Designing a minibinder against a Bacteroidota N-acetyltransferase

A tryptophan sits among charged residues on a helix of our target, an N-acetyltransferase of the NAT_SF superfamily from Bacteroidota. The same site includes a loop with a proline between two leucines.

The target sequence, possibly a single domain: MKLIFKSINKGDQNEVLKLFKKSAEKINRLNIDHWQYWKNPPSEKIKWVEEGIENNEYFFVQNTHYETLGMVRILEQDLVYWGEQSEKAKYIHSLVVKEKYNGNGIGSLILHNVANDAKVKHCKYLRLDVDSKNSKLCKYYEKQGFKKVGIKKLPLSVYTLYQKKLI

Our starting binder, 75 residues long: RLALVPIDAEEDADGRPVWTFRYYRLDRRRLLRRARRFRLLTRTADGFTAEDPDGARYRLRQVDDALFHLERERQ

Folding the sequences together gives this model.
């Protein structure tokens, strides 16, 4: 399956927030509480999304019939979770696959496409973070060739830092 | 616009955790050298009440898991 990465613009903001809300509902069923603000996001969180859209960080991921399969946010740096870093990398955030398409390997295909693009752009790493309590997702990324390289402790949670070497 | 990013925690002389936060400029995506230290007191619906080393009281309102808005607590 070939994927199309379409830049999200301001007119698409409601769809982005809807995807976040649906992801929070799924995570709530897994008893992971810290995504719950997406159900009724505060204005600061909405502004964060708006700024990411304005900076061209958000992409809808589509099939060749332009059906939206999910979304991904791709950053050039991640000071909040990764701090200052010397090697060039891409940082994946907000990777969401619509529930309708779960179990079809769409997430893996998105990661493959992002990794290939990052490699063409001379990035050494593809990086991301996972809530350490989500052991299923941690194992998923490990099977995709990501290696644990650290943790980020927070007052209410702990995140595992993963990277995949590209060059 | 400024937020706080938790960096690490250590114990004070009483064995209680004290968190170090750095300021973060949301509009420029930049961590600043300036830092704050807070003892986290009470969990609130959207964050924490907190106390600085001088005993001044604050609220830390969660914007993200790793981002907090700082507000002076009113007496």
């Amino acid at each position: 399956m070939k994927l199309i990465f379409k830049s999200i613009n301001k007119g698409d903001q409601n769809e982005v927030l809807k995807l976040f809300k649906k992801s929070a509902e799924k995570i709530n069923r897994l008893n992971i509480d810290h995504w719950q603000y997406w159900k009724n996001p505060p204005s600061e969180k909405i502004k964060w999304v708006e700024e990411g859209i304005e900076n061209n960080e958000y992409f809808f991921v589509q099939n060749t019939h332009y059906e939206t399969l999910g979304m991904v946010r791709i950053l050039e740096q991640d000071l909040v979770y990764w701090g200052e870093q010397s090697e060039k990398a891409k940082y994946i955030h907000s990777l969401v696959v619509k529930e309708k398409y779960n179990g079809n390997g769409i997430g893996s295909l998105i990661l493959h496409n992002v990794a290939n693009d990052a490699k063409v752009k001379h990035c050494k790493y593809l990086r991301l973070d996972v809530d350490s309590k989500n052991s299923k997702l941690c194992k998923y990324y490990e099977k995709q060739g990501f290696k644990k390289v650290g943790i980020k402790k927070l007052p209410l949670s702990v995140y595992t830092l993963y990277q995949k070497k590209l060059i | 616009r400024l937020a706080l990013v938790p960096i690490d925690a250590e114990e004070d002389a009483d064995g209680r955790p004290v968190w170090t936060f750095r300021y973060y400029r949301l509009d420029r995506r930049r961590l600043l050298r300036r830092a704050r230290r807070f003892r986290l007191l009470t969990r609130t619906a959207d964050g924490f009440t907190a106390e600085d080393p001088d005993g001044a009281r604050y609220r830390l309102r969660q914007v993200d898991d790793a981002l907090f808005h700082l507000e002076r607590e009113r007496q």

All structures here are computed, and each outcome comes from comparing predicted interfaces, not from measurement. Replacements are always in the binder, and the baseline is the best design so far.

1. What is the net effect of A9→V + D65→P? A predicted gain in binding. On the first strand, V9 now grazes target K153. In a loop, P65 stays against target H34 and Y159 but gives up the aspartate's hydrogen bonds to both. Proline may help by stiffening the loop, though neither replacement is tested alone. Both enter the baseline.

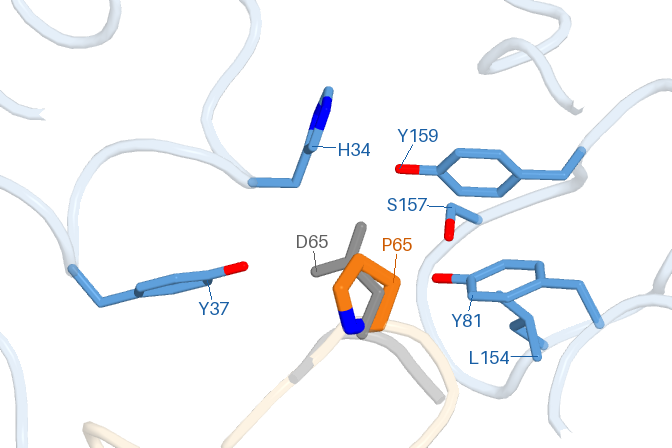
D65→P near target H34 and Y159, with the old side chain gray, the new one orange and target residues blue. Each close-up shows one of several predicted models, with close polar atoms joined by dashes; the discussion ignores those that don't recur across predictions.

2. Does W19→Y + P65→D leave the target bound more firmly than the baseline does? No, less firmly, by prediction. Y19, on the second strand, hydrogen-bonds to the backbone of target L154 but loses target K153. D65 hydrogen-bonds to target S157 and Y159, yet lies near target D131, where like charges may repel. We keep the baseline.

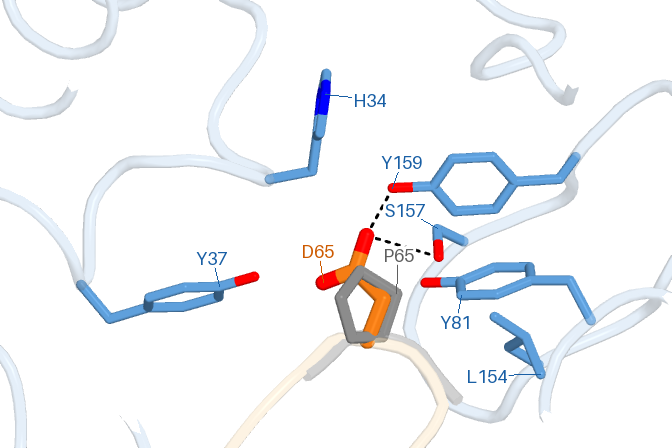
P65→D among target H34, S157 and Y159.

3. What would you expect from F48→D + P65→A? Expect much weaker binding. On the fifth strand, F48 rests against target P155 and L156, whereas aspartate finds no steady partner. A65 keeps target Y159 but loses H34. Uncovering a nonpolar patch is plausibly costly, although the loop change may share the blame. Neither is kept.

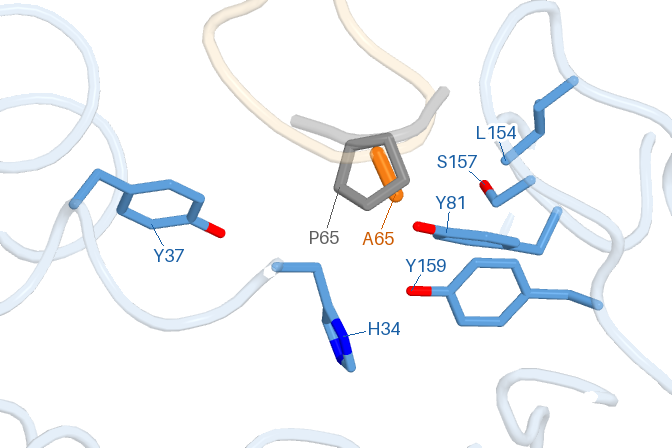
P65→A with target H34, Y81 and Y159.

4. Where does I7→V + R30→P leave binding, on balance? At a large predicted loss. Position 7 only brushes target K152 either way. P30, on the third strand, makes fuller contact with target L79, but the binder's R22 and R29 lose their salt bridges to target E84 and E57. Proline lacks a backbone amide hydrogen and may distort this strand. The baseline stands.

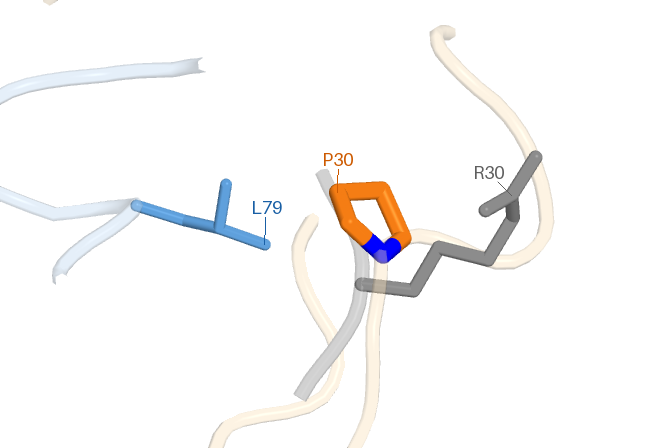
R30→P beside target L79.

5. Is the target held more firmly after Q62→M + V63→I? Yes, the prediction is firmer binding. On the sixth strand, Q62 hardly reaches target L156, while methionine lies against both L156 and Y37. I63 keeps target E44, trades a backbone hydrogen bond to K45 for packing, and reaches the target's tryptophan, W48. The added nonpolar contact seems to outweigh salt bridges lost by the binder's R22 and D64. Both replacements are carried forward.

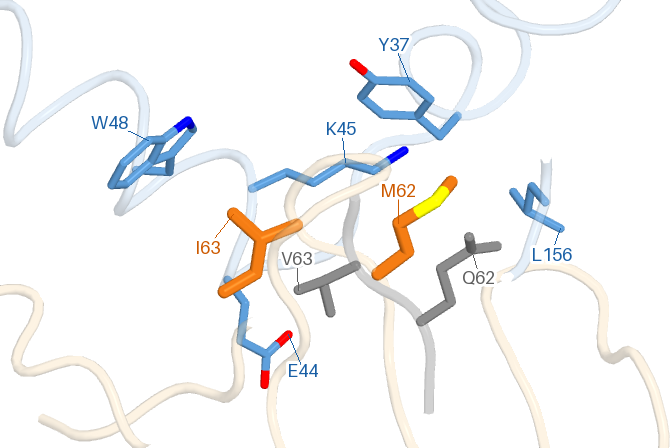
Q62→M + V63→I with target Y37, E44, K45, W48 and L156.

6. What should happen with P6→A + W19→F? Expect weaker binding. P6, on the first strand, meets target L154 and P155 and makes a backbone hydrogen bond to K152; alanine touches target V80 instead. Of the target's K153, L154 and P155, F19 retains only P155. Binder residues 7 to 9 gain contacts along that stretch, suggesting that the strand has slipped. We discard the pair.

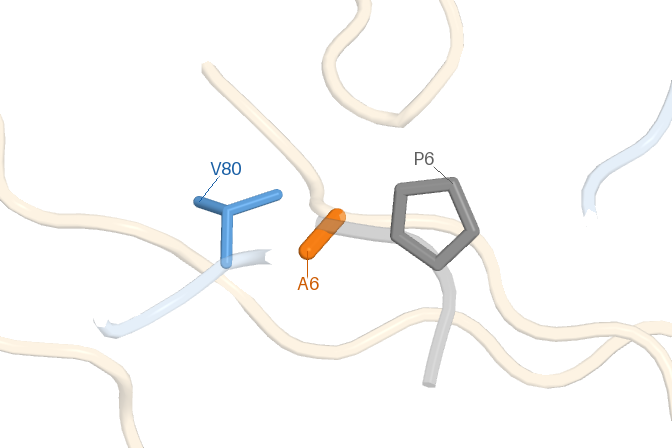
P6→A near target V80, with the old binder laid onto the new pose.

7. What is the net result of R43→M + L67→M? No predicted effect to speak of. M43, on the fourth strand, touches target L156 as arginine does, so that contact probably needs no charge. M67, on the seventh, keeps target W48 and adds V80, while the binder's D64 regains its salt bridge to target K45. These additions bring no evident benefit, and the baseline stays.

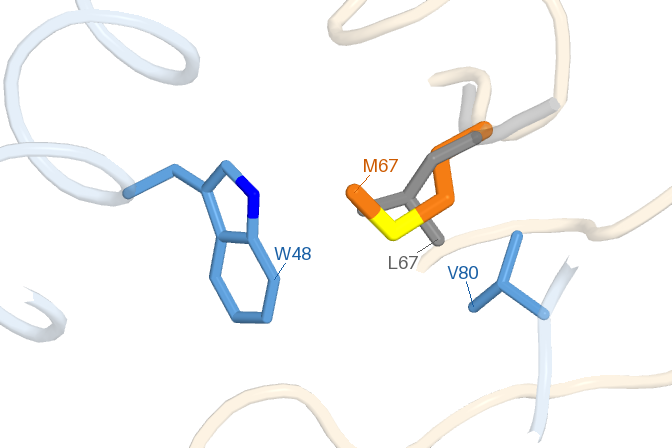
L67→M beside target W48 and V80.

8. Would R29→G + H69→Q tighten the hold on the target? No, the modelled hold is about as firm. Glycine on the third strand loses contact with target N55 and a salt bridge to E57, but also removes a positive charge from beside target R73, so the effects may cancel. Q69 meets target E44 just as histidine does. Neither is adopted.

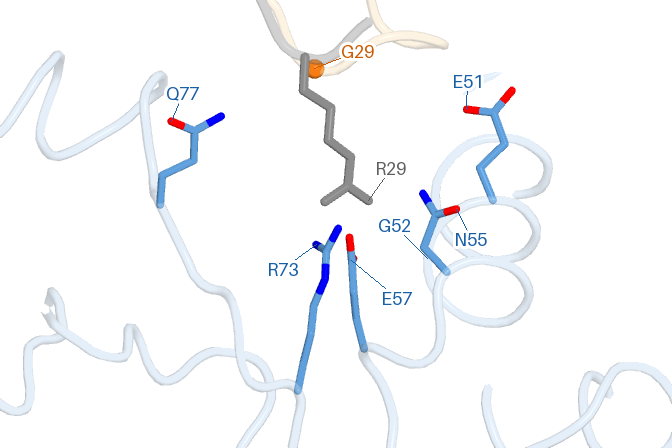
R29→G near target N55, E57, R73 and Q77.

9. What would you anticipate from L26→R + R29→K? Expect roughly unchanged binding. In its loop, R26 preserves leucine's contact with target W48 and adds salt bridges to target E44 and E51, while K29 preserves the bridge to target E57. However, the binder's R1 loses its own bridge to E51, so one arginine may largely be standing in for another. The baseline remains.

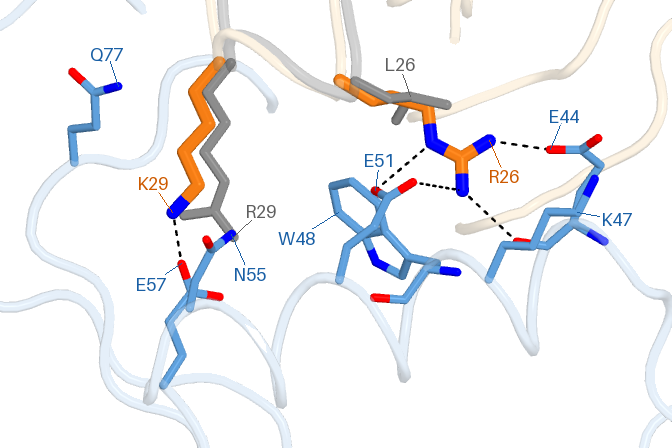
L26→R + R29→K with target E44, W48, E51, N55 and E57.

10. What does W19→Y + L26→V do to binding overall? Essentially nothing, as computed. Tyrosine again exchanges contact with target K153 for a hydrogen bond to the L154 backbone, still covering L154 and P155. Valine keeps leucine's contact with target W48. We retain the baseline, and can now suspect that P65→D is the costly half of design 2.

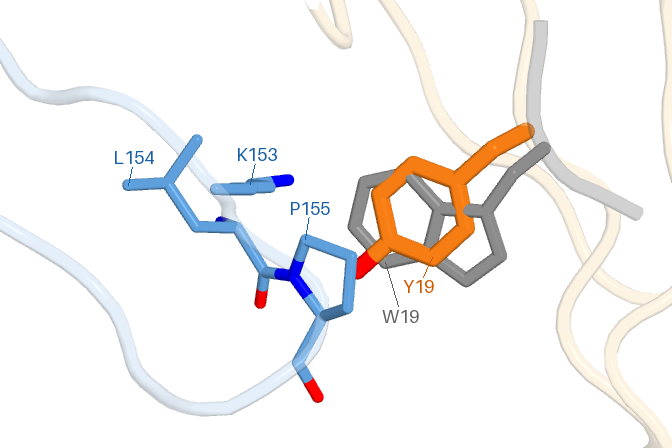
W19→Y against target K153, L154 and P155.

11. Does F48→M + D64→N give a firmer complex? No, a looser one is predicted. M48 still reaches target P155 and L156, though a flexible chain may cover them less well than a ring. N64, on the sixth strand, stays against target Y81 but loses aspartate's hydrogen bond to it. Either change could be responsible, and both are dropped.

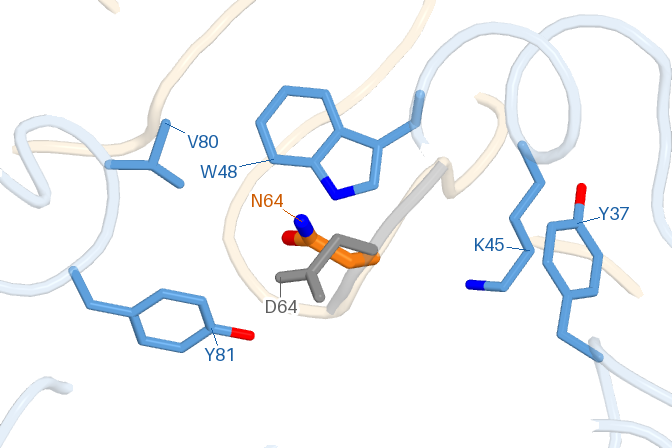
D64→N among target Y37, K45, W48 and Y81.

12. How would you expect W19→Y + I63→A to fare? Expect about the same binding. Y19 behaves as before. A63 loses target W48 but keeps E44 and recovers the backbone hydrogen bond to K45, while the binder's R61 settles against target E44. Bulk at 63 thus seems dispensable, hinting that M62 matters more in design 5. The baseline is unchanged.

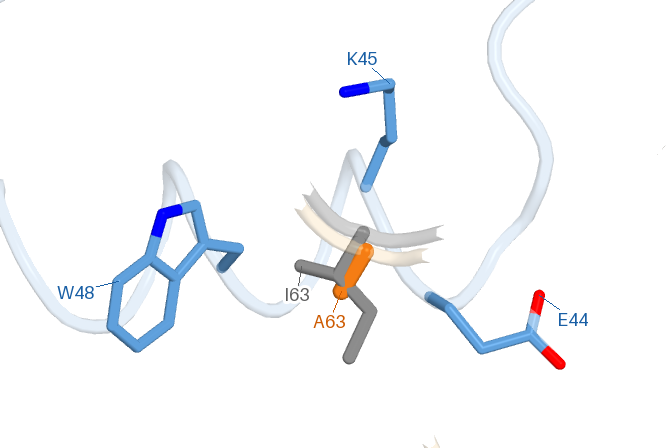
I63→A beside target E44, K45 and W48.

13. What is the net effect of R61→W + M62→K? A computed loss in binding. R61 only skims target P42, and tryptophan finds no lasting contact. K62 gives up methionine's fit against target Y37 and L156, merely brushing the target's D33, H34 and L156. A charged tip probably suits that spot poorly, though the pairing leaves this unproven. Neither goes forward.

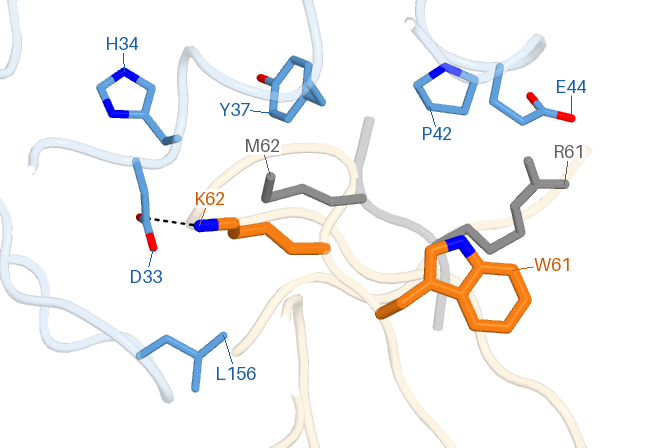
R61→W + M62→K near target D33, H34, Y37, P42 and L156.

14. Is the target bound more tightly with L31→I + D64→P? No, less tightly, in the prediction. I31, on the third strand, sits more fully against target L79. P64 leaves target Y81, hydrogen bond included, for the target's E44, K45 and W48, and the binder's R1 loses its salt bridge to target E51. As in design 11, losing the bond to Y81 may matter. We stay with the baseline.

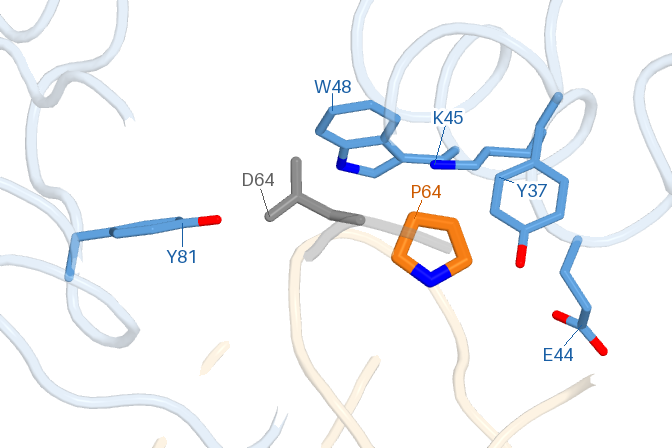
D64→P with target E44, K45, W48 and Y81.

15. What would you predict for I7→Y + W19→F? Expect little change in binding. Y7 loses only a marginal contact with target K152, and F19 covers target L154 and P155 while releasing K153. Phenylalanine therefore seems adequate, which points to P6→A as the likelier problem in design 6. The baseline holds.

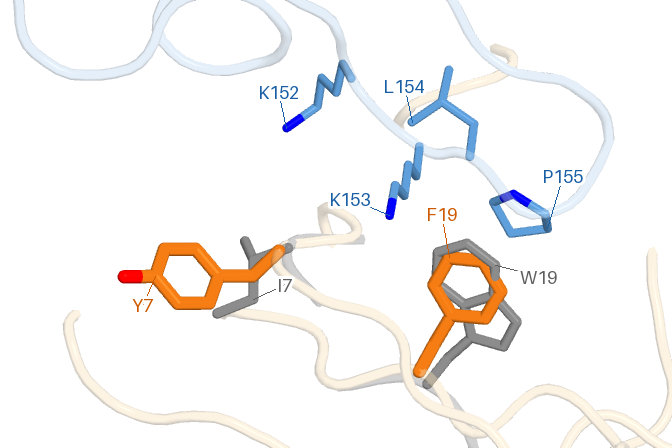
I7→Y + W19→F along target K152, K153, L154 and P155.

16. How does the balance shift with P6→N + I63→R? To a large predicted loss. R63 keeps isoleucine's partners and adds contact with target K47 and a salt bridge to target E51. N6 retains the backbone hydrogen bond to target K152 but loses L154 and P155, and the binder's L40 also leaves target P155. Uncovering that loop is a plausible cause, though arginine may be a poor fit too. Both are set aside.

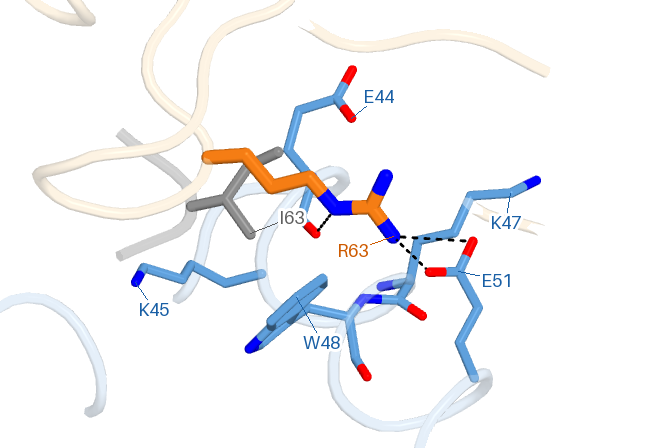
I63→R among target E44, K45, K47, W48 and E51.

The best overall is design 5, which carries A9→V + Q62→M + V63→I + D65→P. Its interface is modelled with confidence, and it is predicted to bind far better than the start.

Its sequence: RLALVPIDVEEDADGRPVWTFRYYRLDRRRLLRRARRFRLLTRTADGFTAEDPDGARYRLRMIDPALFHLERERQ

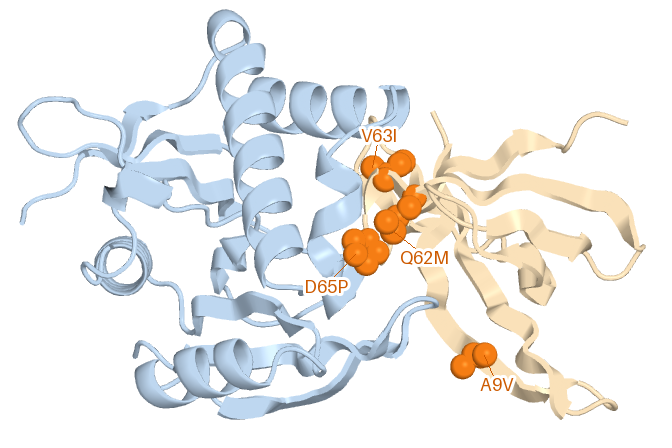
The final complex, with the target pale blue, the binder pale orange and side chains that differ from the start as orange spheres.

So what does this target want? The predictions favor nonpolar cover for its L154, P155 and L156 loop, supplied by the binder's P6, F48 and an aromatic ring at 19, where tryptophan, tyrosine and phenylalanine all appear workable. They also favor methionine at 62 against target Y37 and L156, aspartate at 64 hydrogen-bonded to target Y81, and proline at 65 beside target Y159. Since the replacements come in pairs, each preference is an inference.

Around target W48 the predictions are more permissive, accepting leucine, valine or arginine at binder position 26, isoleucine or alanine at 63, and leucine or methionine at 67. They argue against aspartate at 48 or 65, lysine at 62, proline at strand positions 30 and 64, and any new salt bridge that comes at the price of uncovering the target's nonpolar loop.